# Substitutions in a minibinder against a cyanobacterial secreted protein

The target was a conserved secreted protein from Cyanophyceae. Its binding site combined a helical surface, rich in asparagine and arginine, with an adjoining loop that presented both nonpolar and charged side chains.

Target sequence: MNFRSLSAAAALGGASLLSLTAPVQAQAPVPAAQVRALNLARNTAVRENGGLTMYRPQPCMFNTGDGGGECMISNTAQGFTFKFLGGKPGWPENGSNPTTETEIQIAPDGRSVNQIIYNGSPR

Starting minibinder, 88 residues: QSILDYVYENPEEFEASQIAYKLVENFGKIKDKEKKVKYGEKFLDEILKKMDKNEEFIVKEFLKEIKKYIDKEEYEKLKKKVEEELKK

Co-folded model of the target and the binder:
Amino acid sequence: MNFRSLSAAAALGGASLLSLTAPVQAQAPVPAAQVRALNLARNTAVRENGGLTMYRPQPCMFNTGDGGGECMISNTAQGFTFKFLGGKPGWPENGSNPTTETEIQIAPDGRSVNQIIYNGSPR
Amino acid sequence: QSILDYVYENPEEFEASQIAYKLVENFGKIKDKEKKVKYGEKFLDEILKKMDKNEEFIVKEFLKEIKKYIDKEEYEKLKKKVEEELKK
């Protein structure tokens, strides 16, 4: 018998594992709307804070595979809310402190900004 | 190994704005004229391919920044490519 035909649950042990394909559950893809929302929130912050040469958002705002990771603080019927720090280009790798904090809600379809809730010095 | 070399070899690991940031932060450090043009063209192509419509301003800012470091002839070529792509 070919390992391909058995691989369905092989790494996970017994049939109860049909674990309901636990690995697949843990790896569910991020919805496309959330990825659009992350990109829109990131780019809105860049525009609001002086552009590519003056401002760089926190690394989680680039983490599309996790839908923004720790930067996404809420996902409800009203949309996606991101809250993140920012600083001058080179931060945080160069050890400098963040200079900005931004909180933005994006519409549920990921295509428009509902509200820039905060954009200023770190709270 | 330069970060731009890594991005050049592994563009699929990066989103459009990440590529833009890596280039803007490091482009002036490239000494070789031909490498500047090669990397500018490659990264611009990757940004245009990957970007969402809300990211067009990133491409325009990218062009402004690289203009400082490449010959006018090469800059105008890249600018024209961007203008054509943005009309779609």

All structures and binding effects described here were computed, and none is an experimental observation.

Initially, binder helix 2 laid Tyr21 against target Val46, Leu52, Tyr55, Arg56, Pro57 and Phe62. Helix 4 brought binder Asn54, Glu55 and Phe57 around target Asn43, while the binder's loops added hydrogen bonds. Each design made one substitution in the best design so far and was compared with it.

## Design 1: V37A

Binder Val37, in helix 3, had no consistent contact with the target. Shortening it to alanine left predicted binding about the same, and valine was retained. Ala37 also stayed clear of the target, which probably explains the tolerance despite a few contact changes elsewhere.

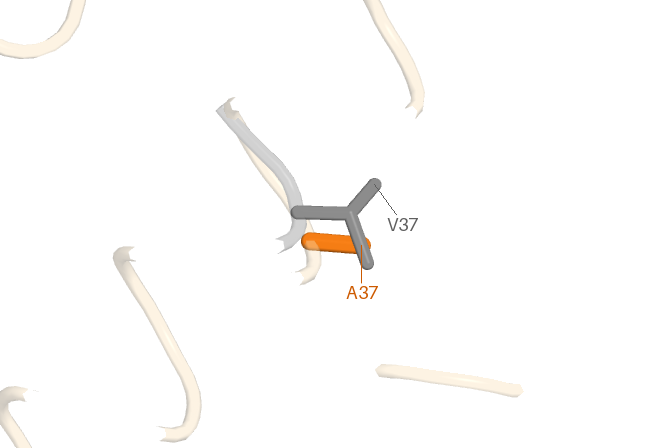
V37A, with the old side chain gray and the new one orange; target residues, blue in close-ups, are too distant to appear here. These views use one predicted model apiece and draw its polar contacts as dashes; the text counts only contacts that most of the models share.

## Design 2: E25I

Binder Glu25, in helix 2, formed a salt bridge with target Arg56. The isoleucine variant was a poorer predicted binder and was set aside. Ile25 only grazed Arg56, suggesting that a favorable charge pair had been given up for very little nonpolar contact.

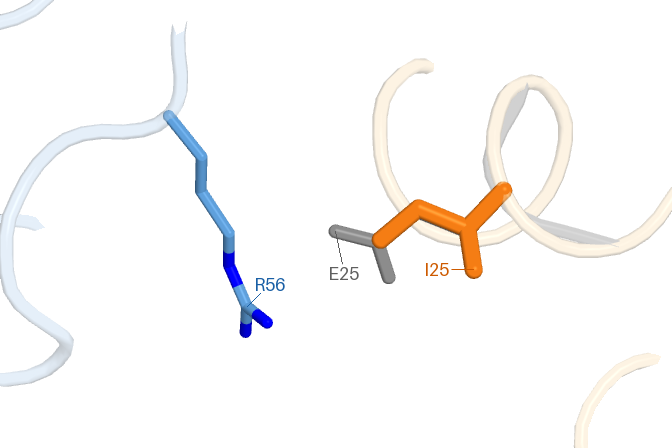
E25I beside target Arg56, with the old binder superimposed on the new pose.

## Design 3: D52E

Binder Asp52, in a loop, hydrogen-bonded to target Asn39. With glutamate there, predicted binding was essentially unchanged, so aspartate stayed. The longer side chain kept the negative charge but merely brushed Asn39, implying that this hydrogen bond contributed little.

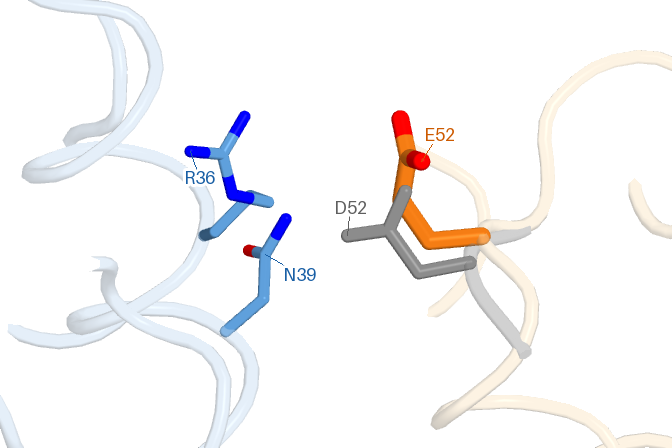
D52E with target Arg36 and Asn39.

## Design 4: F57W

Binder Phe57, in helix 4, rested against target Asn43, Val46 and Arg47. Tryptophan weakened predicted binding and was not kept. Trp57 touched the same residues, and binder Val24 gained contact with target Leu52, so the contacts did not explain the decline. The larger ring may have fitted the helical surface less comfortably.

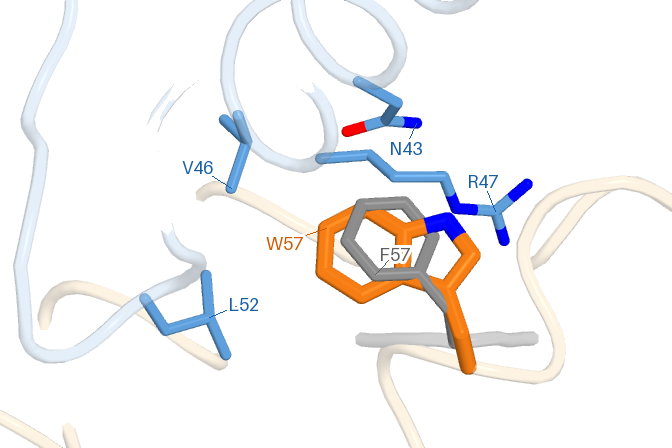
F57W among target Asn43, Val46, Arg47 and Leu52.

## Design 5: F57G

Glycine removed the binder's Phe57 side chain from its place against target Asn43, Val46 and Arg47. The result was a poorer predicted binder, and phenylalanine remained. The variant could not be placed reliably on the target. Loss of the ring's surface and glycine's tendency to destabilize helices were both plausible causes.

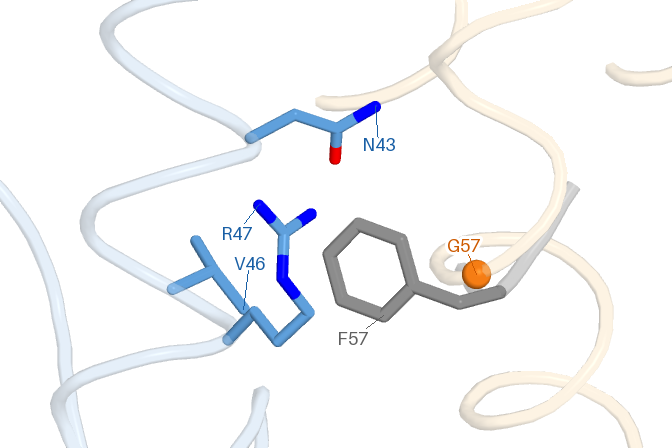
F57G with target Asn43, Val46 and Arg47.

## Design 6: F62I

Binder Phe62, in helix 4, made only glancing contact with target Leu52. Isoleucine gave stronger predicted binding, and F62I was carried forward.

Ile62 settled against target Leu52, as did binder Val24. Binder Ser17 gained packing with target Arg42, while binder Tyr21 lost contact with target Val46. A compact, branched side chain probably accommodated the target leucine more readily than a rigid aromatic ring.

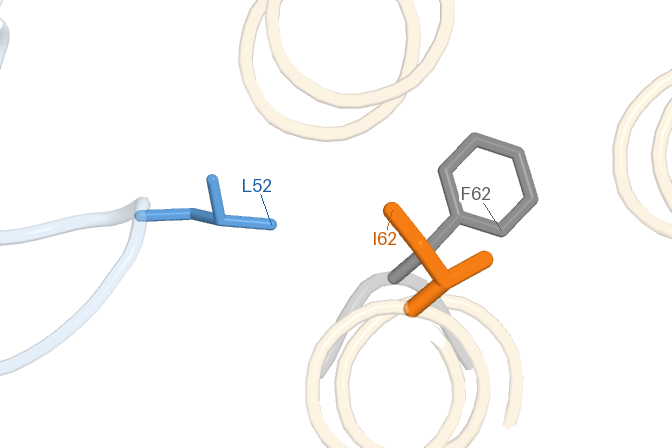
F62I beside target Leu52.

## Design 7: P11L

Binder Pro11, in helix 1, did not engage the target persistently. The leucine variant was a better predicted binder, so P11L joined F62I in the best design so far.

Leu11 made no lasting target contact either. Binder Glu55 moved its packing from target Asn43 to Asn39, binder Tyr21 left target Pro57, and binder Glu61 lost its hydrogen bond to the target Leu52 backbone. These changes offered no clear explanation. Leucine may have stabilized helix 1 by supplying the backbone NH that proline lacks.

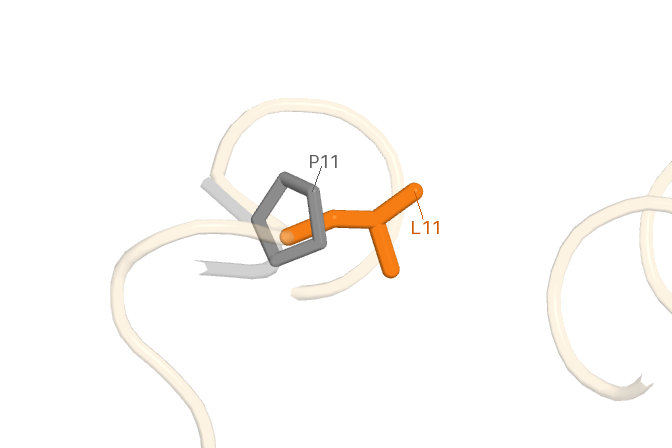
P11L, with no target residue near enough to show.

## Design 8: E15L

Binder Glu15, in a loop, lay against target Thr64 and hydrogen-bonded to it. Predicted binding was much weaker with leucine, which was rejected. No dependable arrangement of the complex emerged. Leucine has neither a charge nor a side-chain hydrogen-bonding group, so loss of the carboxylate was a likely cause.

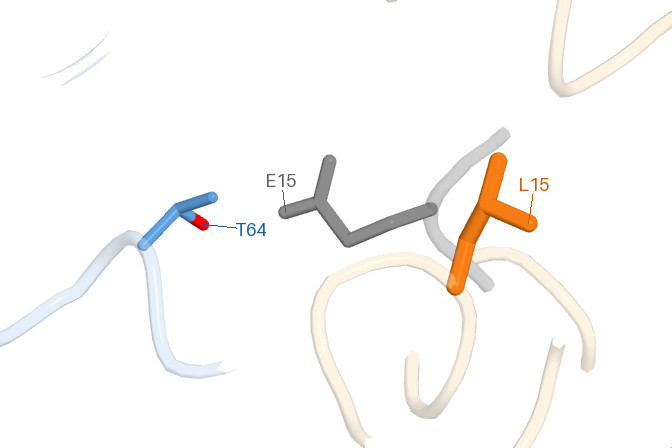
E15L beside target Thr64.

## Design 9: L44V

Binder Leu44, in helix 3, had no regular partner on the target. Valine made a poorer predicted binder, and leucine was kept. Val44 also lay outside the interface, yet binder Ser17 and Ile58 lost their packing with target Arg42 and Leu52, respectively. Being smaller and less suited to helices, valine may have disturbed the fold supporting those contacts.

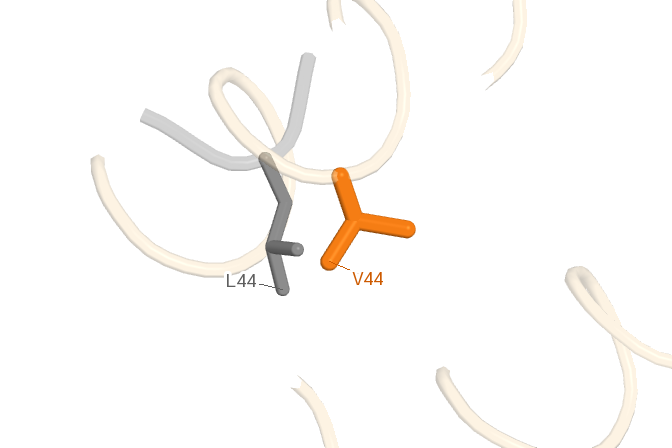
L44V, with no target residue in drawing range.

## Design 10: E25W

Tryptophan replaced binder Glu25, the salt-bridge partner of target Arg56. Predicted binding became much weaker, and the substitution was dropped.

Trp25 lay against target Arg56 and Pro89, but the binder shifted, and its Ser17, Val24 and Glu55 lost packing contacts. Together with E25I, this suggested that nonpolar contact could not replace the charge pair, and that extra bulk added a penalty by displacing the binder.

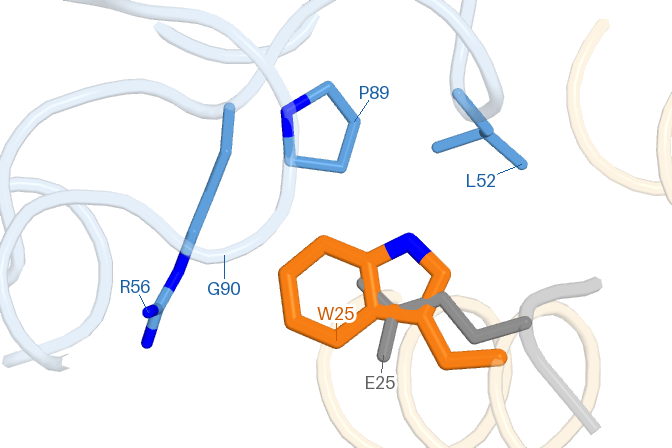
E25W with target Leu52, Arg56, Pro89 and Gly90.

## Design 11: I62V

In the best design so far, binder Ile62 now touched target Leu52 only lightly. Valine gave comparable predicted binding, and isoleucine stayed. Val62 made similarly light contact, while binder Gln18, Tyr21 and Glu55 gained packing elsewhere. Either branched aliphatic side chain appeared to suit the position.

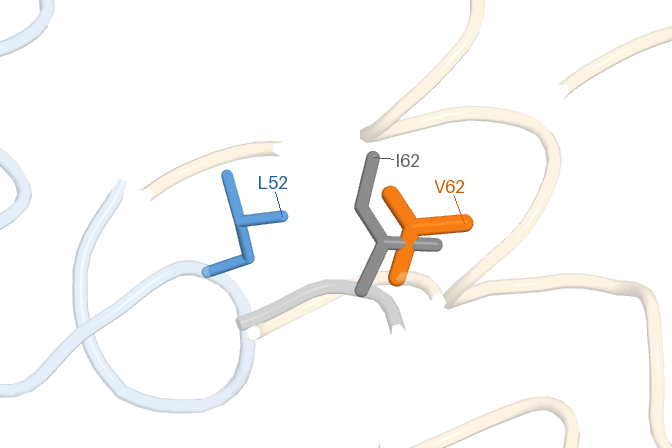
I62V beside target Leu52.

## Design 12: E65K

Binder Glu65, in helix 4, leaned against target Thr53. Reversing its charge with lysine produced a poorer predicted binder, which was discarded. Lys65 had no sustained target contact, and hydrogen bonds gained by binder Asn54 and Glu61 apparently did not offset the loss at Thr53.

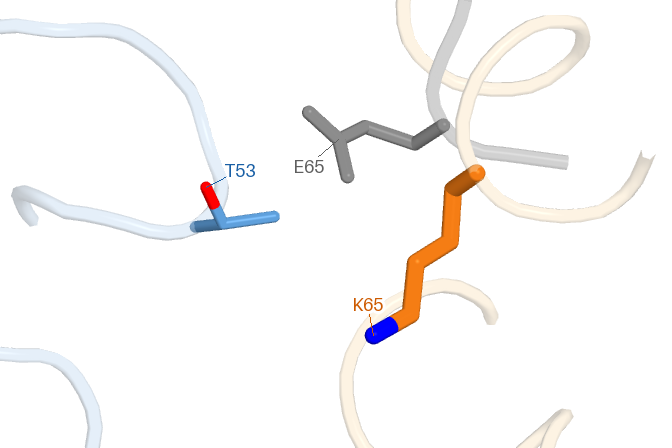
E65K beside target Thr53.

## Design 13: E55Q

Binder Glu55, in helix 4, touched target Asn39, formed a salt bridge with target Arg42 and hydrogen-bonded to target Asn43. Glutamine made no appreciable difference to predicted binding and was not adopted.

Gln55 lost the salt bridge but kept the hydrogen bond, nestling against target Asn39, Leu40 and Asn43. Binder Ser17 also gained a hydrogen bond to that Asn43. The charge therefore seemed dispensable when a similarly shaped polar group took its place.

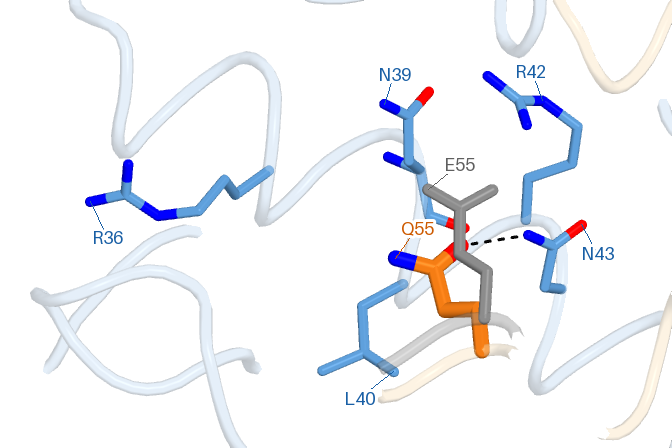
E55Q among target Arg36, Asn39, Leu40, Arg42 and Asn43.

## Design 14: F57I

At this stage, binder Phe57 contacted target Asn43 and Arg47. Isoleucine gave weaker predicted binding, so the ring was retained. Ile57 reached only Arg47, and binder Glu55 lost its hydrogen bond to target Asn43. Given the tryptophan and glycine results, the position seemed to require phenylalanine's size and flat shape as well as its nonpolar character.

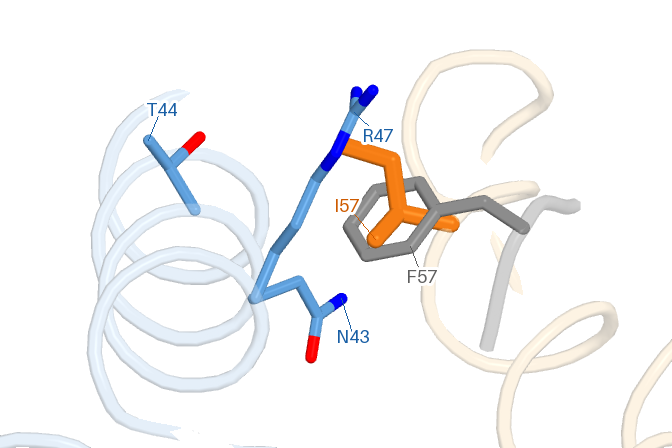
F57I with target Asn43, Thr44 and Arg47.

## Design 15: E65P

Proline was placed in helix 4 where binder Glu65 met target Thr53. This design was a poorer predicted binder and was not carried forward. Like lysine, proline failed to maintain the Thr53 contact, and binder Ser17, Glu55 and Ile58 also lost packing. The shared loss at Thr53 may account for both results, with helix distortion a possible further cost here.

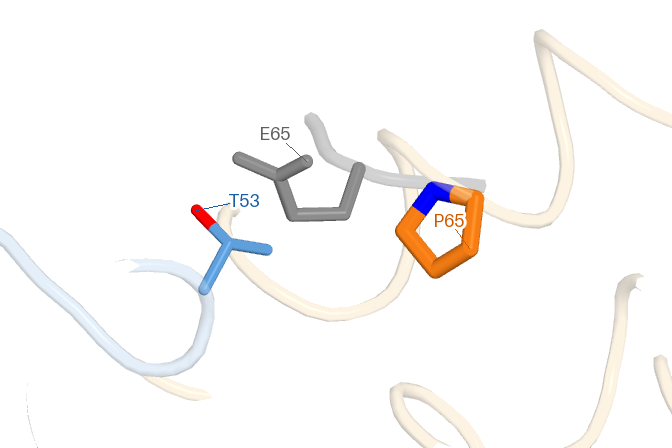
E65P beside target Thr53.

## Design 16: E56K

Binder Glu56 sat in helix 4 between two interface residues but had no stable target contact itself. With lysine, predicted binding was much stronger, and E56K was added to P11L/F62I.

Lys56 likewise had no consistent target partner. Binder Asp52 gained contact with target Arg36 and binder Phe57 with target Leu40, while binder Asn54 and Ile58 parted from target Leu40 and Leu52, respectively. The benefit was presumably indirect, perhaps from a changed charge balance around the start of helix 4. The contacts alone did not explain its size.

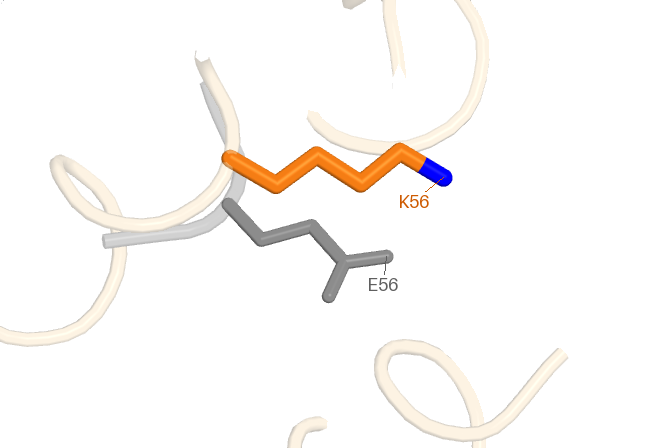
E56K, with no target residue close enough to display.

## Design 17: N54Y

Binder Asn54, in helix 4, now rested against target Arg111. The tyrosine variant was about as good a predicted binder, and asparagine remained. Tyr54 met the same arginine with no contact changes elsewhere, suggesting room for a ring but no advantage from one.

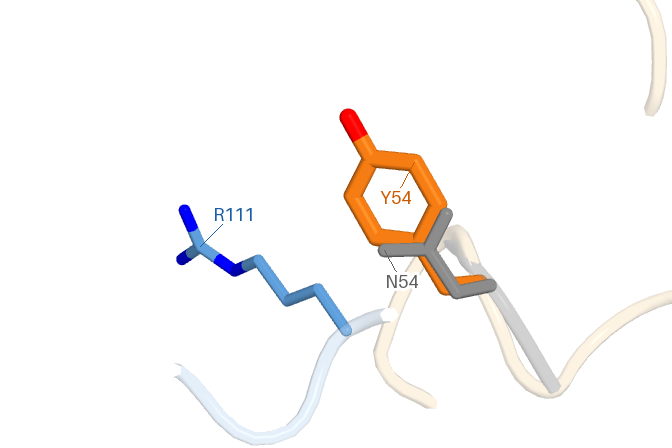
N54Y beside target Arg111.

## Design 18: E15R

Arginine replaced binder Glu15, which still hydrogen-bonded to target Thr64. The design was a much poorer predicted binder, and glutamate was kept.

Arg15 preserved a hydrogen bond to Thr64 but brought positive charge close to target Arg42. The binder shifted, losing packing with target Arg36, Phe62 and Arg111 while gaining contacts along the target loop. Repulsion probably contributed. Since leucine had also been costly, the position appeared to favor negative charge in addition to hydrogen bonding.

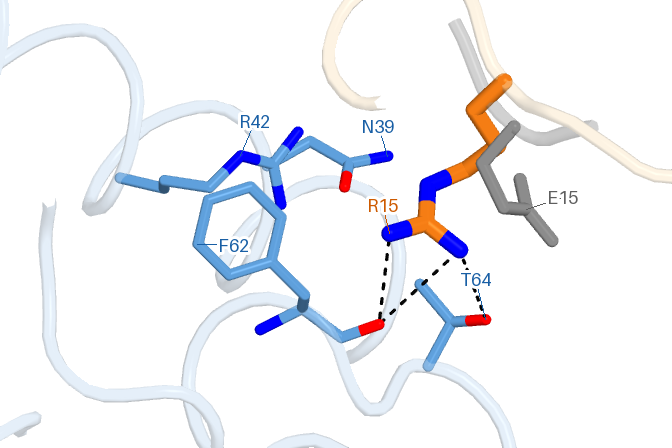
E15R with target Asn39, Arg42, Phe62 and Thr64.

## Design 19: F57I

Isoleucine was tried again with E56K present, where binder Phe57 spanned target Leu40, Asn43, Thr44 and Arg47. Predicted binding was much weaker, and phenylalanine stayed.

Ile57 contacted only Asn43, the binder moved, and its Glu55 again lost the hydrogen bond to that target residue. The penalty exceeded that in design 14, possibly because the ring now supported a broader patch of the interface.

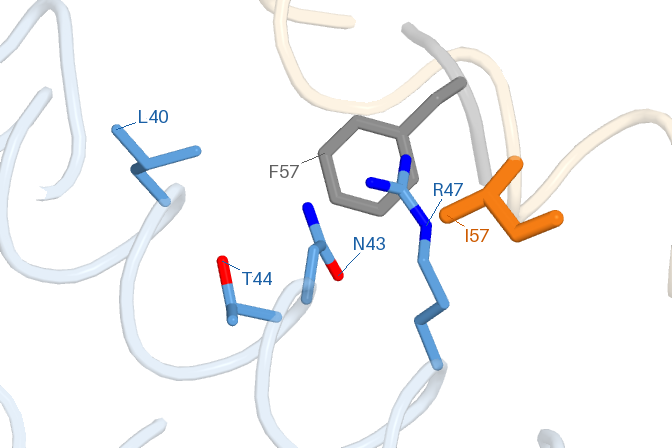
F57I among target Leu40, Asn43, Thr44 and Arg47.

## The P11L/E56K/F62I design

The best design overall carried P11L/E56K/F62I. It was a much better predicted binder than the starting design, and its interface was modelled with confidence. Of its three new residues, only Ile62 consistently touched the target.

Final sequence: QSILDYVYENLEEFEASQIAYKLVENFGKIKDKEKKVKYGEKFLDEILKKMDKNEKFIVKEILKEIKKYIDKEEYEKLKKKVEEELKK

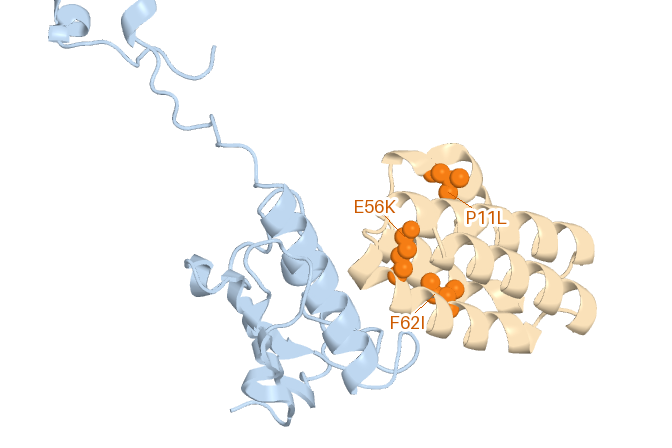
The final complex, with the target pale blue, the binder pale orange and the P11L/E56K/F62I side chains as orange spheres.

## What the predictions favored for this target

Against the target's helical surface, the predictions favored phenylalanine at binder position 57, covering target Leu40, Asn43, Thr44 and Arg47. Nearby, binder position 55 accepted glutamate or glutamine, both able to hydrogen-bond to target Asn43. Binder position 15 favored glutamate, which bonded to target Thr64 in the neighborhood of target Arg42.

Along the target loop, binder Tyr21, Val24 and Ile62 gathered around target Leu52, and Tyr21 also hydrogen-bonded to the target Tyr55 backbone. Of these binder positions, only 62 was varied, and isoleucine or valine suited it. Glutamate was preferred at binder position 65, beside target Thr53. It was also preferred at binder position 25, although its salt bridge to target Arg56 was absent from the final model. Away from direct contact, the predictions favored leucine at binder positions 11 and 44 and lysine at 56.

The binder changes to avoid, according to the predictions, were enlarging or removing the ring at 57, nonpolar side chains at 15 or 25, positive charge at 15 or 65, and proline at the helical positions 11 and 65.